Target, an adenylyltransferase/cytidyltransferase family protein from unclassified *Candidatus* Micrarchaeota: MKETLKRLIILEIKEDGISPKTHSSLPENEKKLLFEKNGRFFVKPGERKKIRVVATGGVFDIIHLGHVYTLKMAKELGDLLVVVVASDKHTSGRKKLAHNEDERRQLVESVRHVDLAIIGEENKKKTVGRIKPDVIAFGYDQKPEFEGMAEIVRIESAYKPEVLKSRKILETI

Starting nanobody, numbered sequentially along its chain: QVQLQESGGGLVQAGGSLRLSCAASGNISSRNTMGWYRQAPGKEREFVAAIFGADNTRYADSVKGRFTISRDNAKNTVYLQMNSLKPEDTAVYYCASLTYGYWGQGTQVTVSS

Predicted complex (target, then binder):
């Protein structure tokens, strides 16, 4: 039951509402968990609340054990972890990245703890609204945002913090 | 500024029980997410339990059914009731305010076989 709901929530987030085409291909027992709004399909609120959705975000250019630890801590707080990867547009101008946004999305989605990775939209509140997280997790060096939209938590990144700080300093020089 | 102080640790035989307390100095909203973590010698700190708001709880698989997190907002205190303790539960237990990123100093729990 929970695995079915998680898969439907992933489809809902991936498609920004499940498309009519995807919906028509679903078994009837799964269609019963959905409702229609504006020509798209969404997991019913009563069913969706059975799954704790955690969202977190970052650039994730060169993934290291600090990232894996942070993602593990975020996943521990819920049933489904959605990672928002910063778009190339949001990261341009100040630093050179080794990977484009789709490469970074694919790399972070390959981490064991990650259930879904998406590219952040220009309007951050729209991205949060698309995910509908119960919890938004921020790392040690991130400024919390979106108070009132979800439960806000801070992830203490205690795994070799000097390594994380040194890499950040090198990236900003 | 909030300080967290754990208490209730100690030595206990396997199968026994302990109740950990985490008292906050300062004002912590009843809506804050509070958690318990533990760290055994030579291991990374691991998640044990969290309470979101008044009574929305989550547990690590290794402690489900044995441990219970709760809070008493009048006393500004979070608890971890630990039953059916195993030697594998031996660790320093840390309380955290996950909303604000504050951590306690930890309390030692030792479970003898």
């Amino acid at each position: 039951m929970k695995e079915t709901l998680k898969r439907l929530i992933i489809l809902e987030i991936k498609e920004d509402g499940i498309s009519p085409k995807t919906h028509s291909s679903l078994p009837e027992n799964e269609k019963k968990l959905l409702f229609e709004k504006n020509g798209r399909f969404f997991v019913k609120p009563g069913e969706r609340k059975k799954i704790r959705v955690v969202a977190t975000g970052g650039v994730f250019d060169i993934i290291h054990l600090g990232h894996v630890y942070t993602l593990k801590m975020a996943k521990e707080l819920g049933d489904l972890l959605v990672v928002v990867v910063a778009s190339d547009k949001h990261t341009s101008g100040r630093k050179k990245l080794a990977h484009n946004e789709d490469e970074r999305r694919q790399l972070v989605e390959s981490v064991r703890h990650v259930d879904l990775a998406i590219i952040g939209e220009e309007n951050k509140k729209k991205t949060v609204g698309r995910i509908k997280p119960d919890v938004i997790a921020f790392g040690y060096d991130q400024k919390p945002e979106f108070e009132g939209m979800a439960e806000i938590v801070r992830i203490e990144s205690a795994y070799k913090p000097e390594v994380l700080k040194s890499r950040k300093i090198l990236e900003t020089i | 500024q909030v300080q967290l102080q754990e208490s209730g640790g100690g030595l206990v035989q396997a199968g026994g029980s302990l109740r950990l307390s985490c008292a906050a100095s300062g004002n912590i909203s009843s809506r804050n997410t509070m958690g318990w973590y533990r760290q055994a010698p030579g291991k990374e700190r691991e998640f044990v339990a969290a309470i979101f708001g008044a009574d929305n709880t989550r547990y690590a698989d290794s402690v489900k059914g044995r441990f219970t997190i709760s809070r008493d907002n009048a006393k500004n205190t979070v608890y971890l009731q630990m039953n059916s303790l195993k030697p594998e539960d031996t660790a320093v237990y840390y309380c955290a305010s996950l909303t604000y990123g504050y951590w306690g100093q930890g309390t030692q729990v030792t479970v003898s076989s």

The site spans a helical stretch of the target around M73 to L77, a strand including E151 to R154, and charged loop residues R52 and D79. The binder meets it through all three CDR loops and framework residues Y37 and F47. All structures and binding outcomes here are computed rather than measured.

## Trial 1

N32->D in CDR1 and A54->E in CDR2 render the binder about as sticky as before in the prediction. N32 only grazes target E151, and neither new acid finds a steady partner. The starting design remains the parent sequence.

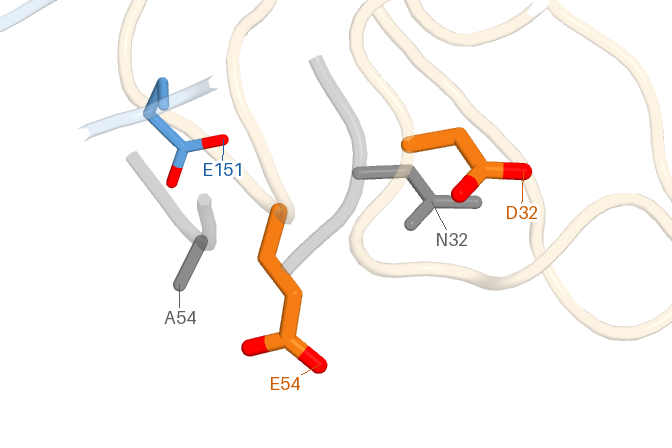
N32->D and A54->E with target E151; throughout, old side chains are gray, new ones orange and target residues blue. Throughout, dashed lines are the polar contacts of just the one model drawn; the text counts only contacts that most of the models share.

## Trial 2

Consider N56->E in CDR2 and L98->S in CDR3: they greatly hurt predicted binding, leaving no reliable pose. N56 hydrogen-bonds to target R52, while L98 rests against target V153 and pairs backbones with target R154. Serine's small polar side chain may give up necessary hydrophobic contact.

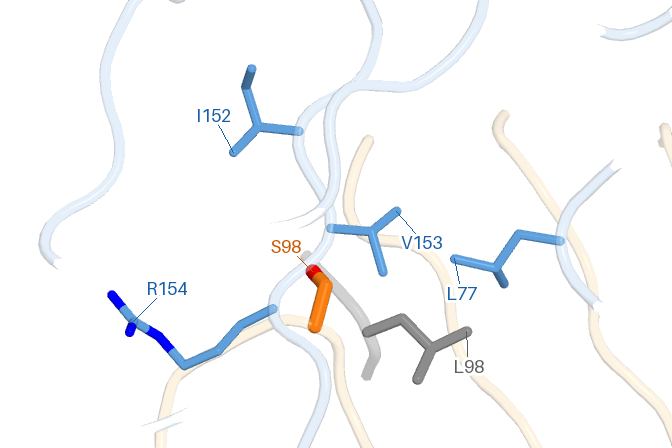
L98->S with target L77, I152, V153 and R154.

## Trial 3

With D55->G in CDR2 and Y100->H in CDR3, the predicted interface is better, and this becomes the parent sequence. Position 55 still lacks steady contact, and position 100 still skims target R154. Elsewhere, the binder's G53 and A54 gain backbone hydrogen bonds to target E151 and its W103 meets target M73, although N56 loses its bond to target R52. The benefit may be indirect, perhaps from glycine letting CDR2 settle.

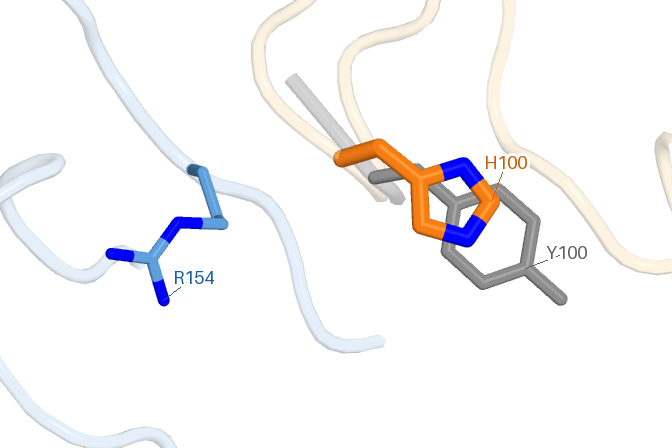
Y100->H with target R154.

## Trial 4

Under A54->G and CDR3's T99->G, predicted binding moves sharply downward, and no pose is trustworthy. A54 bonds to target E151 through its backbone, which glycine retains, and T99 only brushes the target strand. Added loop flexibility is a possible cause.

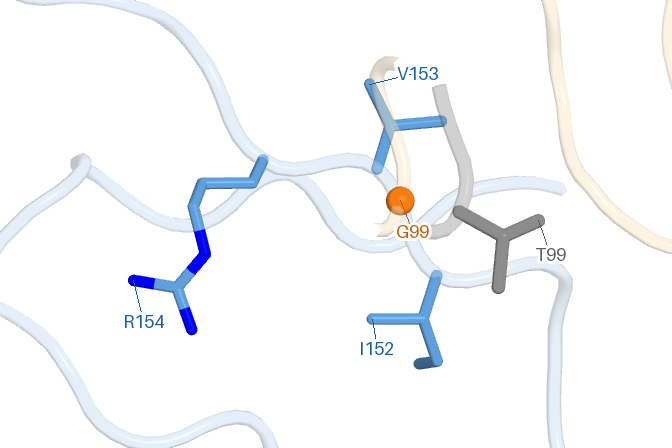
T99->G with target I152, V153 and R154.

## Trial 5

When T33->H enters CDR1 and R58->N enters CDR2, predicted affinity falls steeply and the pose becomes uncertain. T33 hydrogen-bonds to target E151 and lies against V153, where a ring may not fit. R58 bonds to the target backbone at E76 and G78 and forms a salt bridge with D79, a network that short, neutral asparagine is unlikely to reproduce.

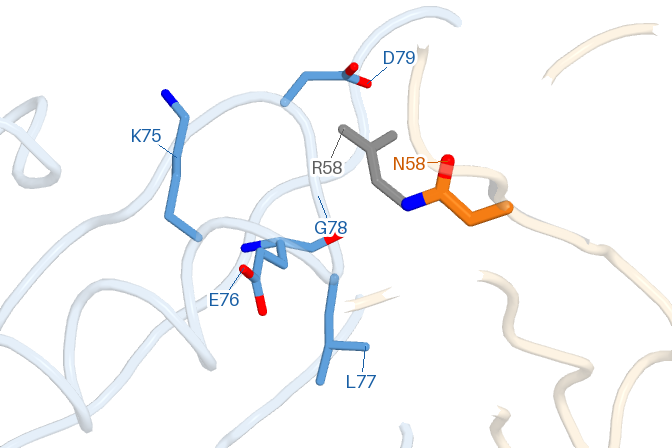
R58->N overlaid on the parent's pose, with target K75 to D79.

## Trial 6

F52->Y and G53->V in CDR2 render the modelled binder far less sticky, without a dependable pose. The binder's F52 nestles among target R52, L77, V135 and E151. A hydroxyl may fit poorly there, or branched valine may distort the backbone that bonds to target E151.

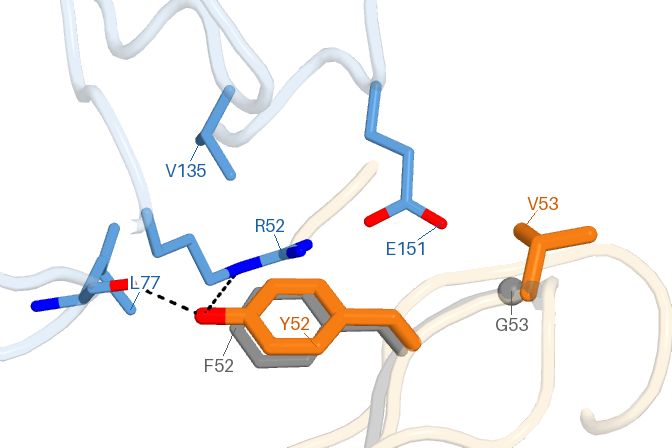
F52->Y and G53->V with target R52, L77, V135 and E151.

## Trial 7

Next come F52->Q and T99->E, which badly hurt predicted binding and yield no credible pose. Glutamine replaces the ring against target L77 and V135 with a polar group, while glutamate adds charge beside the target strand. Lost hydrophobic packing is a plausible explanation.

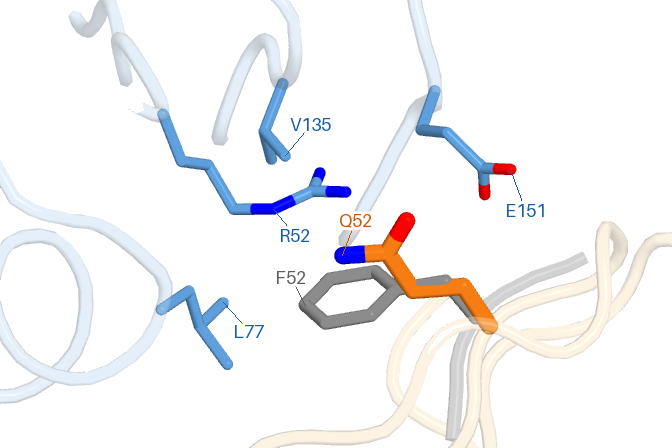
F52->Q overlaid on the parent's pose, with target R52, L77, V135 and E151.

## Trial 8

With N56->D and R58->F, the predicted interface is much worse than the parent's, and its arrangement is unresolved. N56 has little contact to lose. Phenylalanine, however, can supply neither R58's hydrogen bonds nor its charge pairing with target D79, making it the likelier cause.

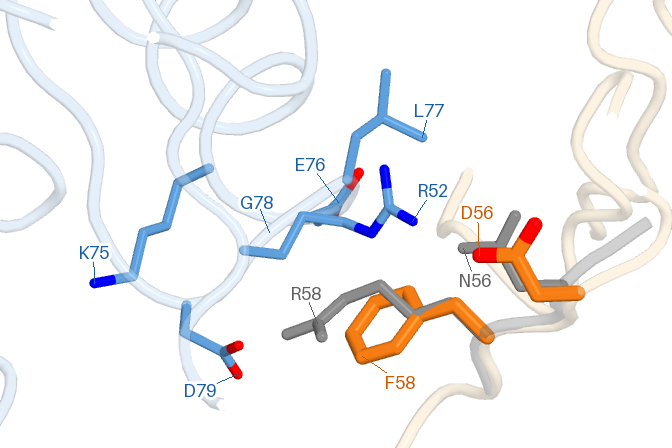
R58->F and N56->D overlaid on the parent's pose, with target R52 and K75 to D79.

## Trial 9

For G53->K with N56->D, predicted binding moves upward, and both changes are carried forward. D56 turns a glancing contact with target R52 into a salt bridge. K53 keeps the backbone bond to target E151 and also lies against that residue, while the binder's A54 loses its bond there. Aspartate's acceptance here further implicates R58->F in trial 8.

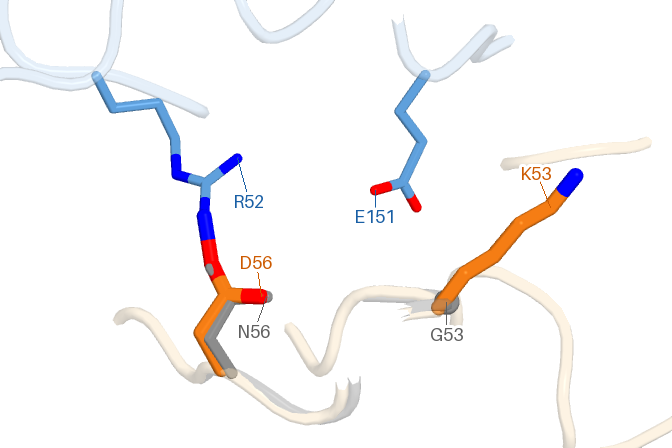
G53->K and N56->D with target R52 and E151.

## Trial 10

When T33->K and T99->I are introduced, predicted affinity plunges and no convincing pose remains. Lysine could in principle pair with target E151, but may be too long for threonine's place against V153. Isoleucine's effect beside the strand cannot be separated from this.

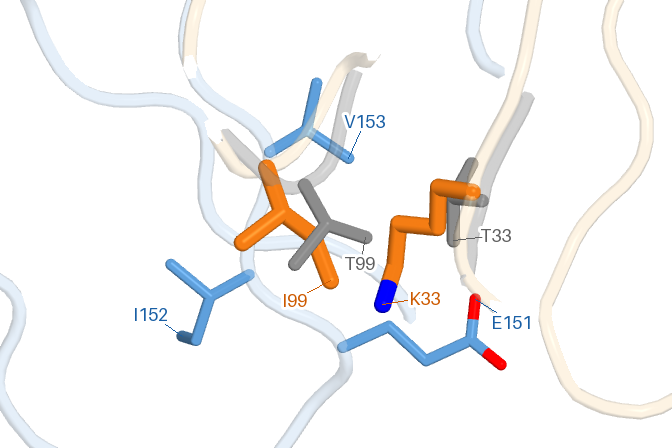
T33->K and T99->I with target E151, I152 and V153.

## Trial 11

L98->F and G101->D in CDR3 render the binder far less sticky in the model. F98 preserves leucine's contacts and also reaches target L77. Whereas G101 only skirts target R154, D101 presses against target E156, so repulsion between acids may contribute, as may the ring's bulk.

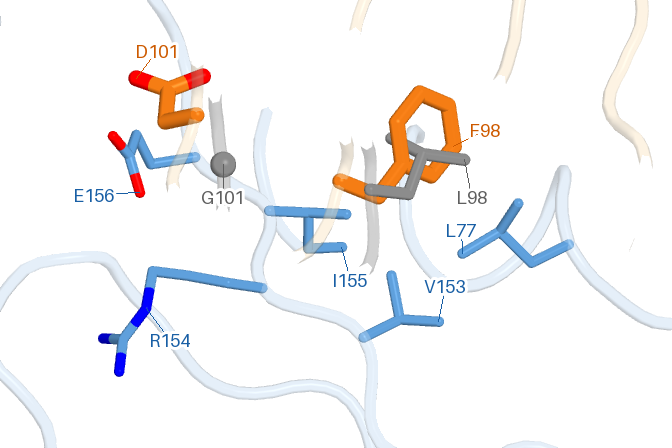
L98->F and G101->D with target L77 and V153 to E156.

## Trial 12

Consider K53->G with H100->K: predicted binding hardly changes, and the parent sequence stays. Glycine keeps the backbone bond to target E151, K100 remains marginal to target R154, and the binder's L98 gains contact with target L77. The K53 side chain seems dispensable, pointing toward D56 as the source of trial 9's gain, unless K100 compensates.

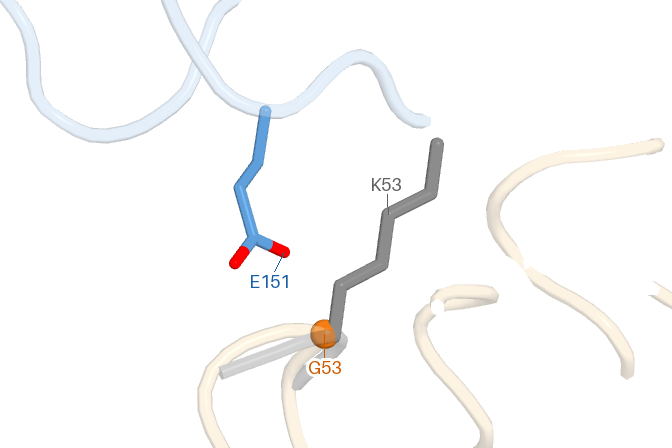
K53->G with target E151.

## Trial 13

With D56->N and L98->Y, the modelled interface is far worse and the pose shifts. The salt bridge to target R52 disappears. Y98 retains leucine's contacts and adds target L77, as phenylalanine did. Since N56 was tolerated in earlier parents, crowding by the ring probably contributes.

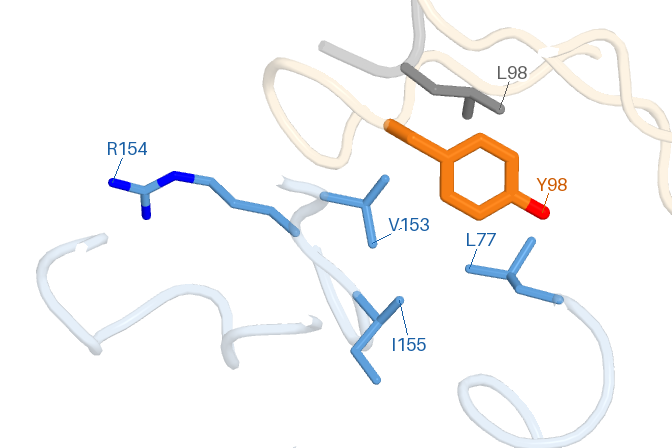
L98->Y with target L77, V153, R154 and I155.

## Trial 14

Under F52->W and R58->Y, predicted binding turns steeply downward, with no reliable placement. Tryptophan may overfill the space beside target L77, and tyrosine cannot form arginine's salt bridge with target D79. Either could suffice.

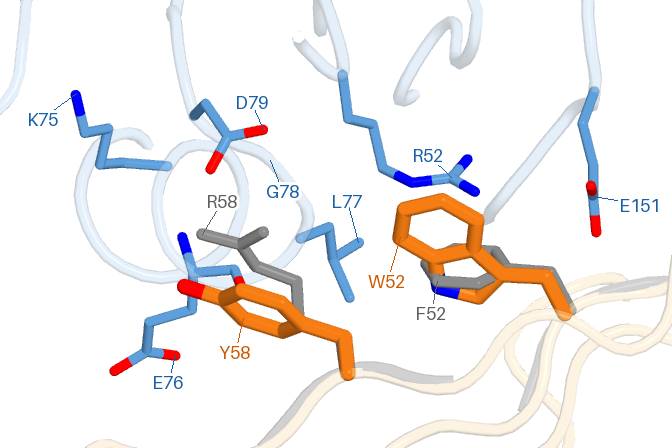
F52->W and R58->Y overlaid on the parent's pose, with target R52, K75 to D79 and E151.

## Trial 15

When N32->D and H100->Q go into the binder, predicted affinity rises, giving a new parent sequence. D32 has no steady partner, and Q100, like histidine, only grazes target R154. The binder's L98 gains contact with target L77, but that also occurs without benefit in trial 12, so the contacts leave this improvement unexplained.

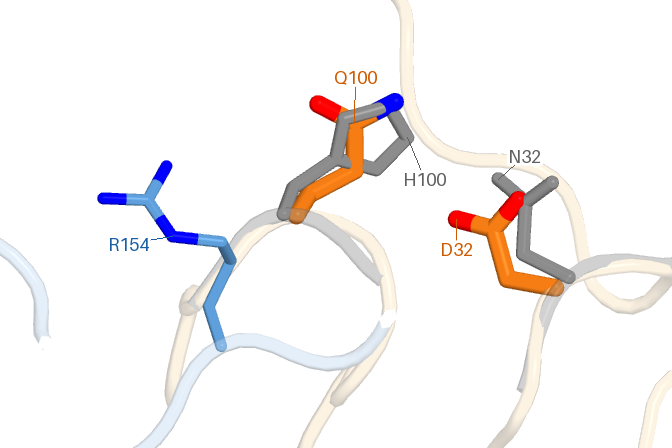
H100->Q and N32->D with target R154.

## Trial 16

T33->D and F52->E render the binder less sticky in the prediction, and it adopts a different pose. D33 exchanges threonine's contacts with target E151 and V153 for a salt bridge with target K21, while E52 holds no steady contact. Both acids probably suit the original, partly hydrophobic surface around target E151 poorly.

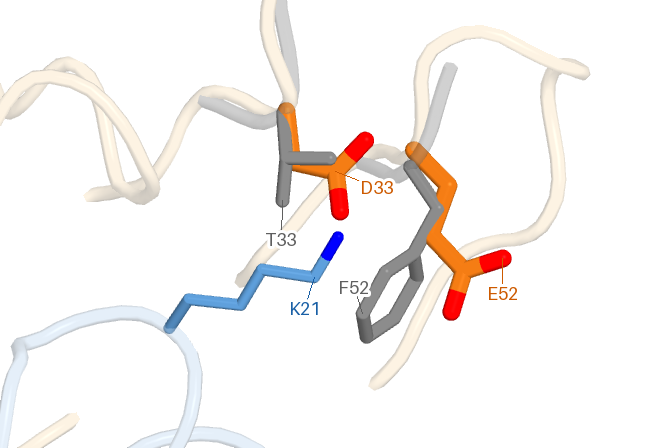
F52->E and T33->D, with the parent overlaid on the new pose and target K21 drawn.

## Trial 17

Take A50->E in CDR2 and G101->E: they severely hurt predicted binding, leaving the pose undetermined. A50 lightly touches target L77, a poor neighbour for a charge. G101 skims target Y140 and R154, and glutamate there might repel target E156, as suspected for aspartate.

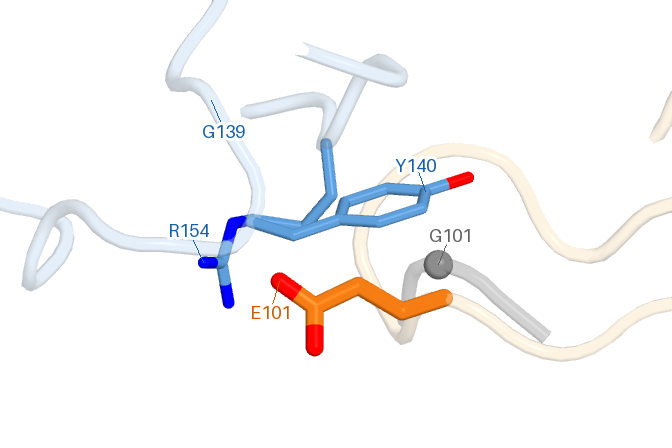
G101->E overlaid on the parent's pose, with target G139, Y140 and R154.

## The resulting design

The best design overall comes from trial 15: QVQLQESGGGLVQAGGSLRLSCAASGNISSRDTMGWYRQAPGKEREFVAAIFKAGDTRYADSVKGRFTISRDNAKNTVYLQMNSLKPEDTAVYYCASLTQGYWGQGTQVTVSS

It carries N32->D, G53->K, D55->G, N56->D and Y100->Q. Its predicted binding is far better than the start's, and its modelled interface is confident.

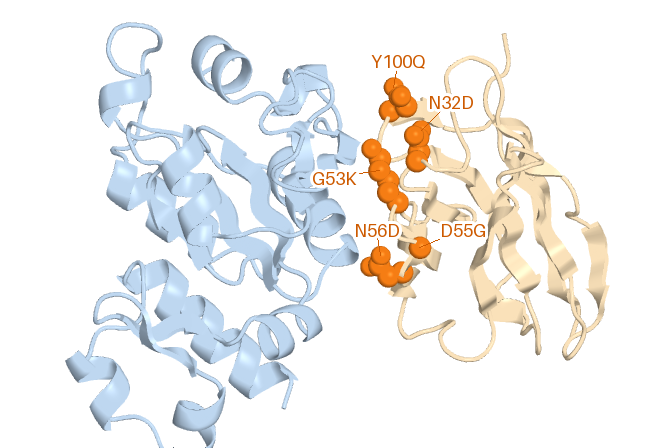
The final complex, with the target pale blue, the binder pale orange and side chains differing from the start as orange spheres.

Because changes come in pairs, individual preferences remain inferences. The predictions favor a hydrophobic core of binder F52 against target L77 and V135, binder L98 against target L77 and V153, and compact T33 hydrogen-bonding to target E151. Around it, they favor complementary charges: binder D56 for target R52, and binder R58 for target D79 and the neighbouring backbone. Binder positions 53 and 98 anchor the target strand through backbone bonds.

The framework, never varied, completes the interface. Its Y37 and W103 cover target M73, its F47 meets target E76, its W103 also bonds to target Y140, and its R45 engages target Y69 and E156.

Binder positions 32 and 100 tolerate several side chains. The predictions disfavor replacing T33, F52 or R58, putting serine or an aromatic ring at 98, and adding acids at 50 or 101. Every variant altering T99 also fares poorly despite that residue's light contact, so threonine is the safer choice there.